Target: 2-amino-4-hydroxy-6-hydroxymethyldihydropteridine diphosphokinase from Streptococcus, possibly a single domain of it.

Target sequence: MKHLAYLSIGGNMGNRQAYLQAALDKLASHPGCQLGLVSNIYETPAWGKTDQADFLNLACQVYTDLSAQDFLSACQNIEQELDRVRIEKWGQRTIDLDIIFWDEEKIQEENLIVPHPYAHERAFVLNPLAEIASDYRHPILKKVVSDLLAELGEQKDIKIFK

Starting nanobody, numbered sequentially rather than by an antibody scheme: QVQLQESGGGLVQAGGSLRLSCAASGTSISDDSFGWYRQAPGKEREFVAAITYDGSTFYADSVKGRFTISRDNAKNTVYLQMNSLKPEDTAVYYCAVKERTERFTPSEYYWGQGTQVTVSS

Every structure and binding outcome here is a computed prediction, not a measurement.

## Candidate 1

Weaker or stronger: the binder with Asp54 to Ile and Tyr59 to Arg?

Result: Much weaker, by prediction. In the starting design, our first template, Asp54 in CDR2 forms a salt bridge with target Lys26, while binder Tyr59 only grazes target Asp70. The candidate has no reliable modelled pose. Isoleucine cannot pair with a charge, a plausible cause, though Arg59 may contribute.

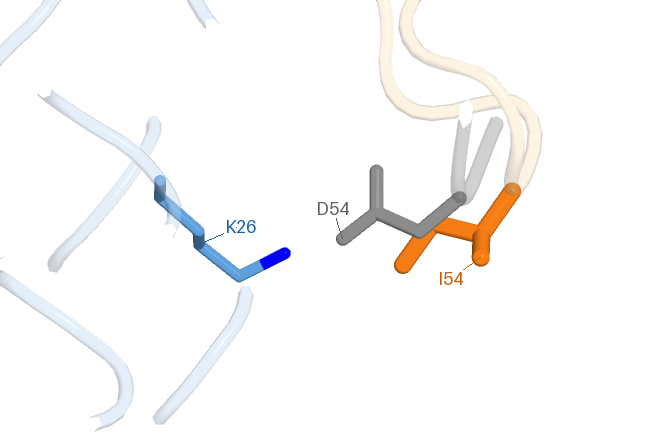
Asp54 to Ile near target Lys26, overlaid on the template's pose, with the old side chain gray, the new one orange and target residues blue. Dashes in these pictures mark polar contacts in a single prediction; the text follows the consensus of the predictions, so the two can differ.

## Candidate 2

If we mutate Ser56 to Met, do we lose affinity?

Result: No, we gain a great deal of predicted affinity. Ser56 in CDR2 hydrogen-bonds to target Lys26. Methionine instead lies against target Lys26, Asn77, Ile78 and Glu81, spanning two helices. Its long, flexible, nonpolar side chain probably buries enough surface to outweigh that bond and two losses elsewhere: Ser33 against target Pro31, and the Thr57 backbone bond to target Asn77. This becomes the template.

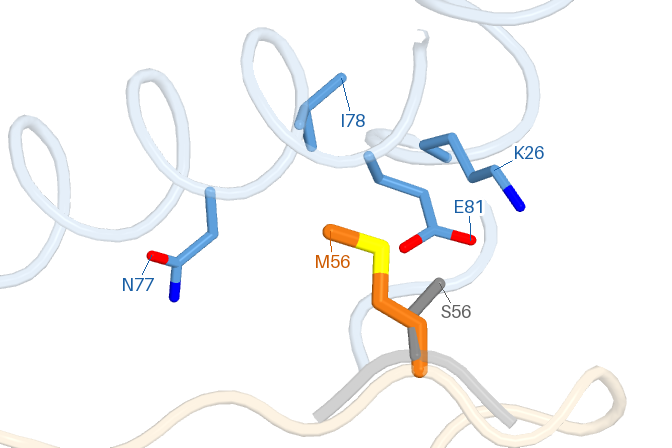
Ser56 to Met, with target Lys26, Asn77, Ile78 and Glu81.

## Candidate 3

Categorise Thr52 to Asn with Phe104 to Leu: affinity-enhancing, affinity-reducing, or affinity-neutral.

Result: Strongly affinity-reducing, as modelled. In CDR2, Asn52 keeps threonine's contact with target Ser29 and adds a hydrogen bond to the target's Lys26 backbone. In CDR3, Phe104 rests on target Leu35 and Val38, which the smaller leucine only brushes. The binder also shifts on the target, so neither mutation can be singled out. The template stays.

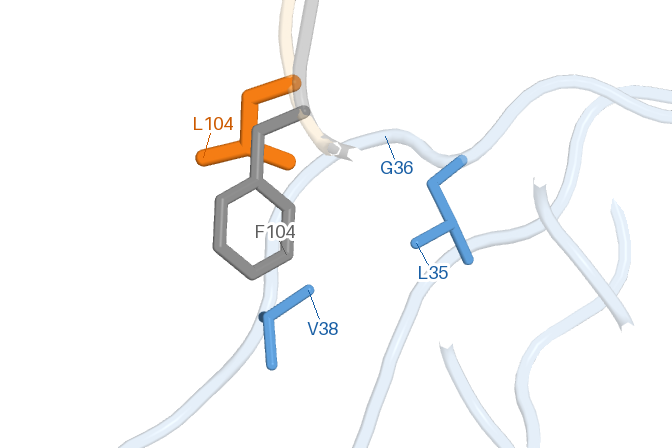
Phe104 to Leu, with target Leu35, Gly36 and Val38.

## Candidate 4

Weaker or stronger: the binder with Ser33 to Asp?

Result: Predicted to be far weaker. Ser33 in CDR1 hydrogen-bonds to the backbone of target Ser29, at the end of a helix. With aspartate, no dependable complex emerges. Serine's hydroxyl can donate a bond to a backbone carbonyl, whereas a carboxylate cannot and would likely be repelled. Ser33 is kept.

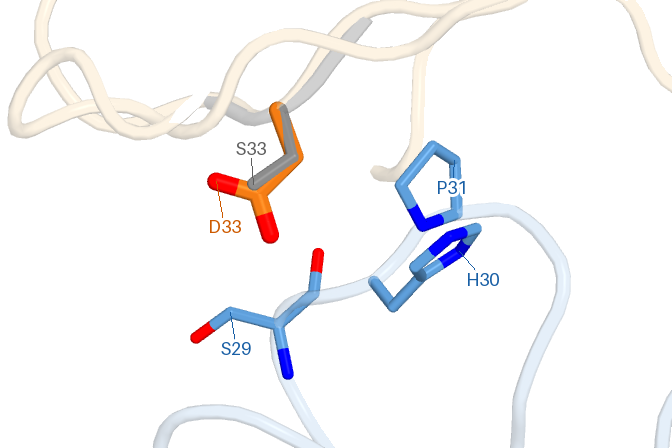
Ser33 to Asp, overlaid on the template's pose beside target Ser29, His30 and Pro31.

## Candidate 5

If we mutate Asp54 to Gln, do we lose affinity?

Result: Yes, predicted affinity falls sharply. Glutamine is polar but longer and uncharged, so it cannot reproduce the salt bridge to target Lys26, and the binder's placement becomes uncertain. This mutation stands alone, strengthening the inference from candidate 1 that the charge pair matters. Asp54 stays.

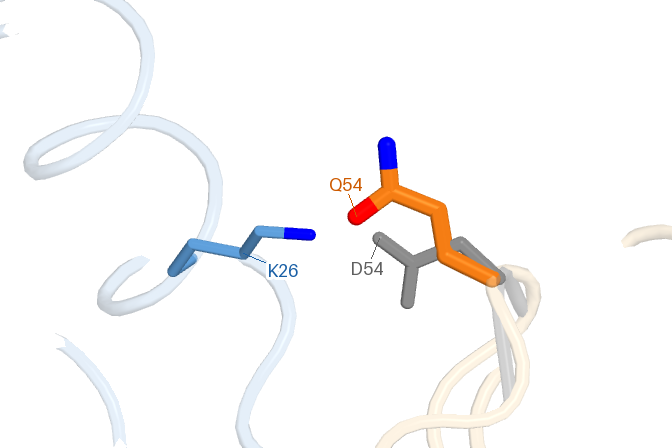
Asp54 to Gln, overlaid on the template's pose beside target Lys26.

## Candidate 6

Categorise Phe34 to Arg with Lys98 to Arg: affinity-enhancing, affinity-reducing, or affinity-neutral.

Result: Heavily affinity-reducing in the prediction. Lys98 in CDR3 rests on target Pro31 and hydrogen-bonds to the backbone of target Ala28, His30 and Cys33. Phe34 in CDR1 hardly meets the target. No trustworthy pose remains. Arginine's broad tip may not fit where lysine's compact amine does, or replacing Phe34 may disturb the nanobody's fold. The template is unchanged.

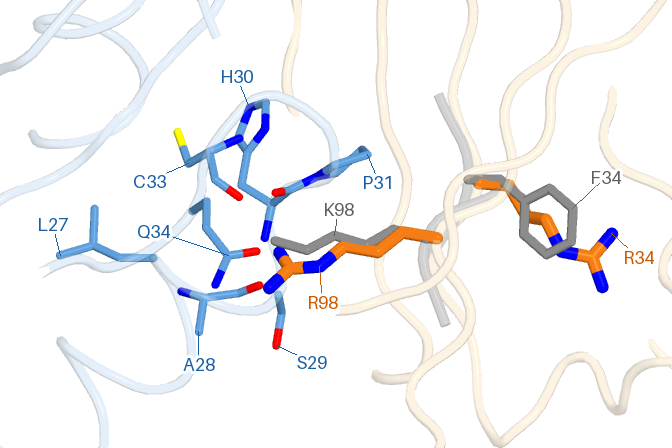
Lys98 to Arg and Phe34 to Arg, overlaid on the template's pose near target Ala28, His30, Pro31 and Cys33.

## Candidate 7

Weaker or stronger: the binder with Ala50 to Gly and Lys98 to Arg?

Result: Weaker, in the model. Without its methyl group, position 50 in CDR2 nearly loses target Pro31. Arg98 reaches target Met1, but of lysine's backbone bonds it retains only the one to Cys33. Elsewhere, binder Tyr37 loses its bond to target Gly32, and binder Tyr109 gains one to target Asp65 while leaving Pro31. A looser grip on the Pro31 loop is a likely explanation, and either mutation could contribute. Neither is kept.

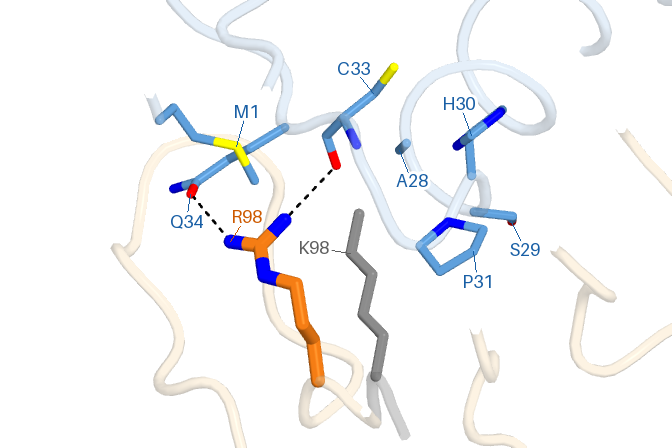
Lys98 to Arg, with target Met1, Ala28, His30, Pro31 and Cys33.

## Candidate 8

If we mutate Gly35 to Phe and Tyr109 to Trp, do we lose affinity?

Result: Yes, the computed loss is large. Gly35 in CDR1 just skims target Pro31. Tyr109 in CDR3 lies against target Met1 and Pro31 and bonds to the latter's backbone. Both replacements add bulk near that proline, so crowding may explain why the complex cannot be modelled convincingly. The template stands.

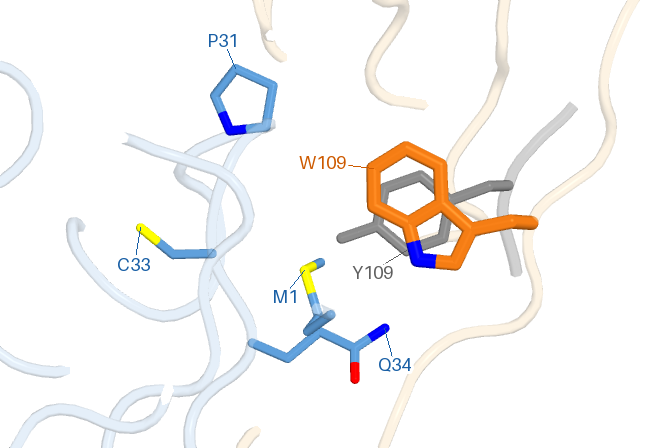
Tyr109 to Trp, with target Met1, Pro31, Cys33 and Gln34.

## Candidate 9

Categorise Phe58 to Trp with Lys98 to Arg: affinity-enhancing, affinity-reducing, or affinity-neutral.

Result: Predicted to be severely affinity-reducing. Phe58 in CDR2 nestles among target His30, Ala74, Asn77 and Ile78, where tryptophan may be too large. The pose is too uncertain to show this. Arg98 has now appeared in three poorer candidates, which makes it suspect, although it is never tested alone. Both mutations are dropped.

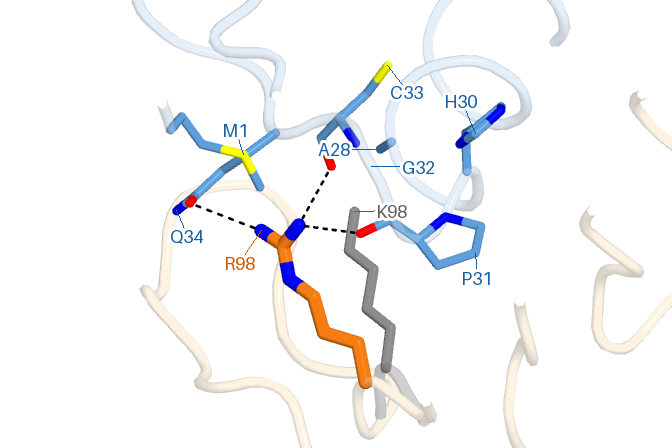
Lys98 to Arg, with target Ala28, His30, Pro31 and Cys33.

## Candidate 10

Weaker or stronger: the binder with Ser33 to Thr and Thr52 to Asp?

Result: Weaker, as computed. Thr33 preserves the bond to the target's Ser29 backbone and adds contact with target Pro31. Asp52 trades contact with target Ser29 for a salt bridge to target Lys26. These contacts do not readily explain the decline. Perhaps a second acid beside binder Asp54 costs more in repulsion and lost hydration than it returns. The template stays.

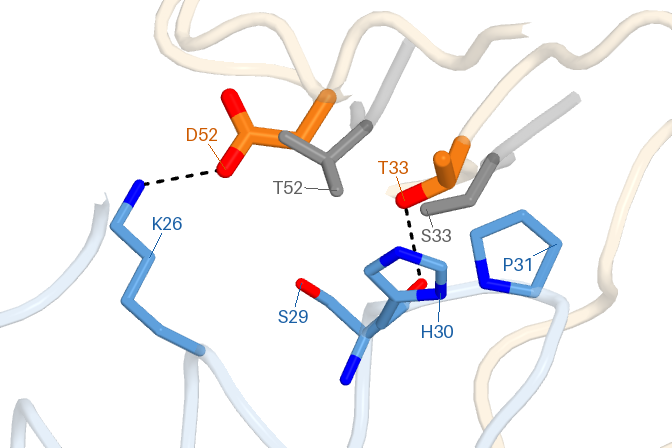
Ser33 to Thr and Thr52 to Asp, with target Lys26, Ser29 and Pro31.

## Candidate 11

If we mutate Met56 to Asn, do we lose affinity?

Result: Yes, modelled affinity drops steeply, and no clear binding position is found. Asparagine is shorter and polar, so it probably cannot cover target Ile78 and the neighbouring carbon chains of Lys26 and Glu81 as methionine does. Both serine and asparagine do much worse here, suggesting a need for nonpolar reach. Met56 is retained.

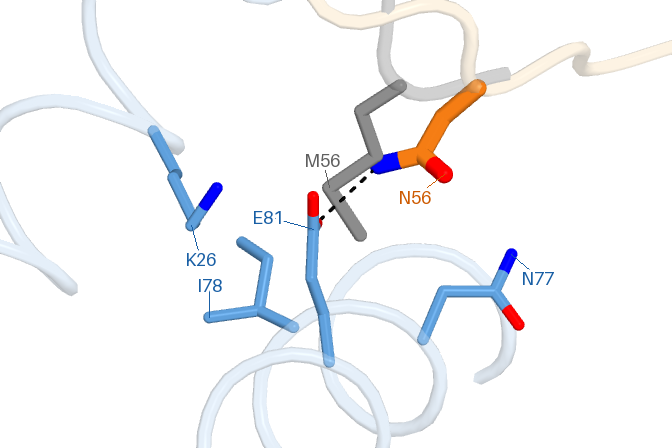
Met56 to Asn, with target Lys26, Asn77, Ile78 and Glu81.

## Candidate 12

Categorise Tyr53 to Asn with Phe58 to Leu: affinity-enhancing, affinity-reducing, or affinity-neutral.

Result: Markedly affinity-reducing, by prediction. Two CDR2 rings go at once: Tyr53 from target Ser29, and Phe58 from the site between target His30 and the Ala74 helix. The smaller replacements may leave gaps, but without a credible pose their effects cannot be told apart. The template is unchanged.

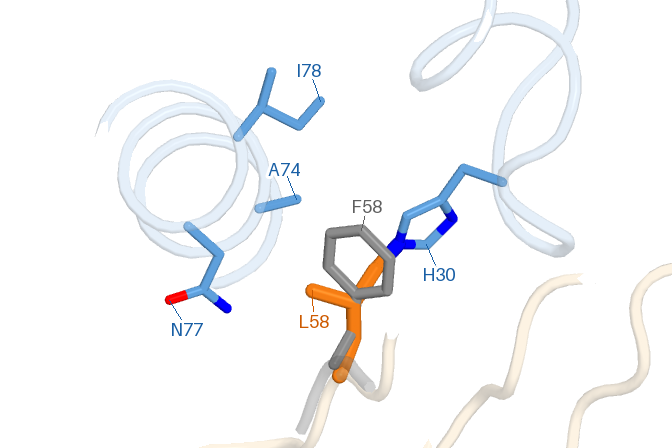
Phe58 to Leu, with target His30, Ala74, Asn77 and Ile78.

## Candidate 13

Weaker or stronger: the binder with Phe58 to Tyr and Tyr109 to Ile?

Result: Stronger, by prediction. Tyr58 keeps a ring against target His30, Ala74 and Asn77, though contact with Ile78 lapses. Ile109 gives up target Met1 and the backbone bond to Pro31, which it now only brushes. The contacts do not explain the gain, but they suggest Tyr109 is dispensable. Both mutations enter the template.

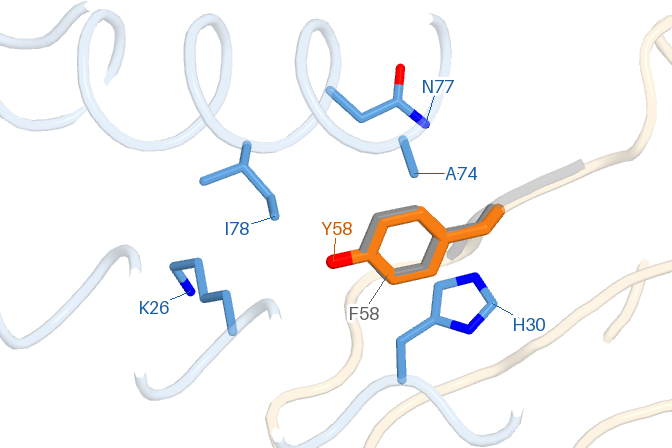
Phe58 to Tyr, with target Lys26, His30, Ala74, Asn77 and Ile78.

## Candidate 14

If we mutate Arg103 to His and Phe104 to Val, do we lose affinity?

Result: No, predicted affinity is roughly kept. Arg103 in CDR3 lies along target Gln21, Leu24 and Leu35 and forms a salt bridge with Asp25. Histidine offers only a hydrogen bond to that aspartate, and Val104 makes no lasting target contact. The old pair apparently contributes little, which cautions against blaming Leu104 for candidate 3. With no gain, the template stays.

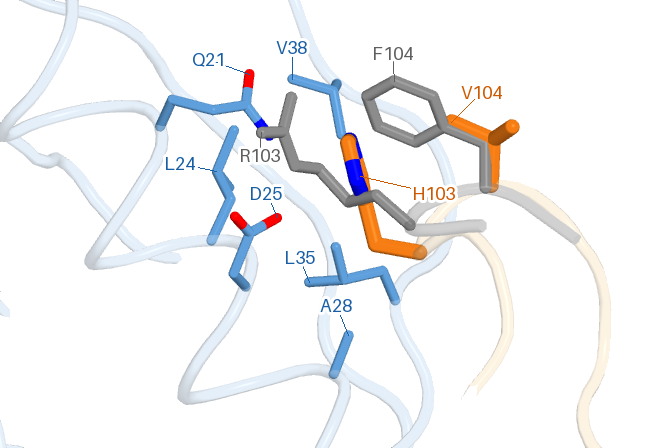
Arg103 to His and Phe104 to Val, with target Gln21, Leu24, Asp25, Leu35 and Val38.

## Candidate 15

Categorise Thr52 to Ile with Phe104 to Trp: affinity-enhancing, affinity-reducing, or affinity-neutral.

Result: Affinity-enhancing, as modelled. Ile52 keeps target Ser29 and adds contact with Lys26. Trp104 leaves target Val38 and covers Gln21, Leu24, Ala28 and Leu35, while hydrogen-bonding to Asp25. Binder Arg103 loses its hold on Leu24, Asp25 and Leu35. Tryptophan's broad ring and NH donor plausibly suit this mix of nonpolar and acidic groups.

Elsewhere, binder Tyr58 gains a bond to the target's Lys26 backbone, and binder Asp54 comes near the like charge of target Glu81. The credit cannot be divided, and both mutations join the template.

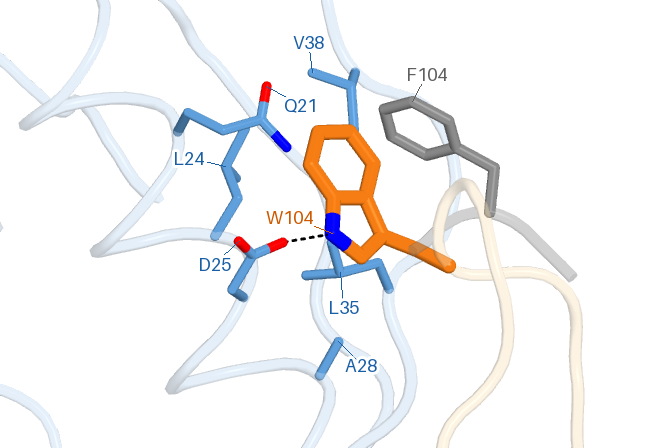
Phe104 to Trp, with target Gln21, Leu24, Asp25, Ala28, Leu35 and Val38.

## Candidate 16

Weaker or stronger: the binder with Ser33 to Arg and Ile52 to Ala?

Result: Expected to be far weaker, with no well-defined pose. Arginine may be too long for the spot where serine bonds to target Ser29, and alanine probably cannot match isoleucine's cover of target Lys26 and Ser29. Either could be responsible. The template stands.

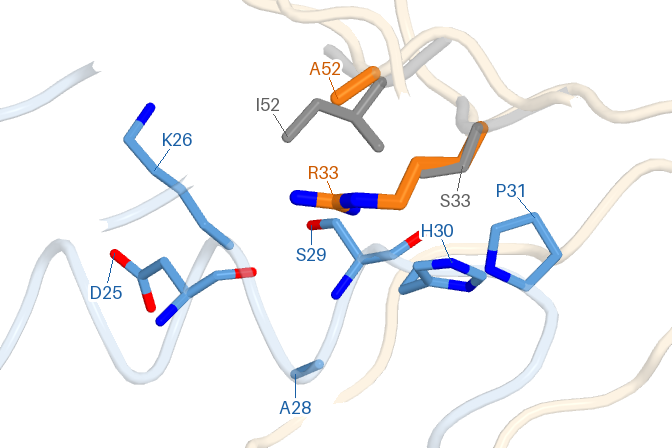
Ser33 to Arg and Ile52 to Ala, overlaid on the template's pose near target Lys26, Ser29 and Pro31.

## Candidate 17

If we mutate Ile52 to Asn and Trp104 to Phe, do we lose affinity?

Result: Yes, predicted affinity falls a long way, and the pose becomes unreliable. Phenylalanine cannot hydrogen-bond to target Asp25, and asparagine puts a polar group where isoleucine covers target Lys26. Earlier templates tolerate Phe104, while both Asn52 candidates fare badly, so suspicion leans toward Asn52. Neither mutation is kept.

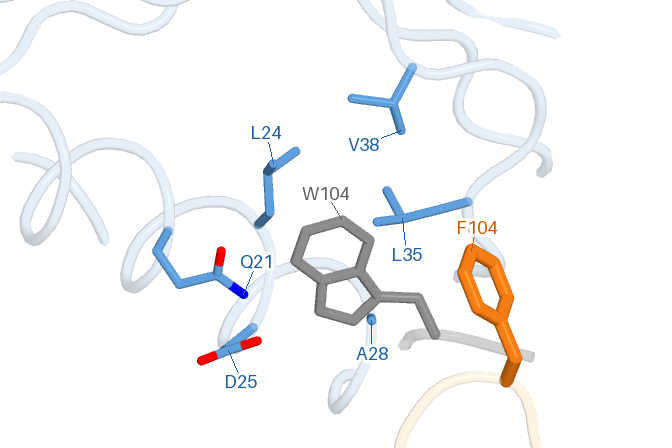
Trp104 to Phe, overlaid on the template's pose near target Leu24, Asp25, Ala28 and Leu35.

## What the predictions favor

Candidate 15 is the best design, with a confidently modelled interface and much stronger predicted binding than the start. It carries Thr52 to Ile, Ser56 to Met, Phe58 to Tyr, Phe104 to Trp and Tyr109 to Ile.

Final sequence: QVQLQESGGGLVQAGGSLRLSCAASGTSISDDSFGWYRQAPGKEREFVAAIIYDGMTYYADSVKGRFTISRDNAKNTVYLQMNSLKPEDTAVYYCAVKERTERWTPSEIYWGQGTQVTVSS

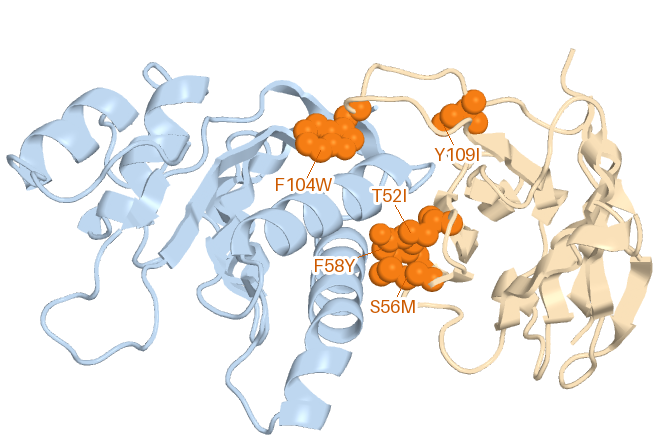
The final complex, with the target pale blue, the binder pale orange and the side chains that differ from the start as orange spheres.

The best-supported preferences come from single mutations: long, nonpolar methionine at binder position 56, between target Lys26 and Ile78; aspartate at 54, paired with target Lys26; and serine rather than aspartate at 33, against the target's Ser29 backbone.

Paired mutations suggest nonpolar isoleucine at 52, tyrosine or phenylalanine at 58, tryptophan at 104 across target Leu24, Asp25 and Leu35, and lysine at 98 bonding to the backbone around target Pro31. Binder Arg103 and Tyr109 appear replaceable. Framework residues Tyr37, Glu44, Phe47 and Asp61 also contact the target but are untested.

The predictions disfavor short polar residues at 56, removing the charge at 54 and introducing one at 33. More tentatively, they advise against asparagine, aspartate or alanine at 52, arginine at 98, tryptophan or leucine at 58, and added bulk around target Pro31.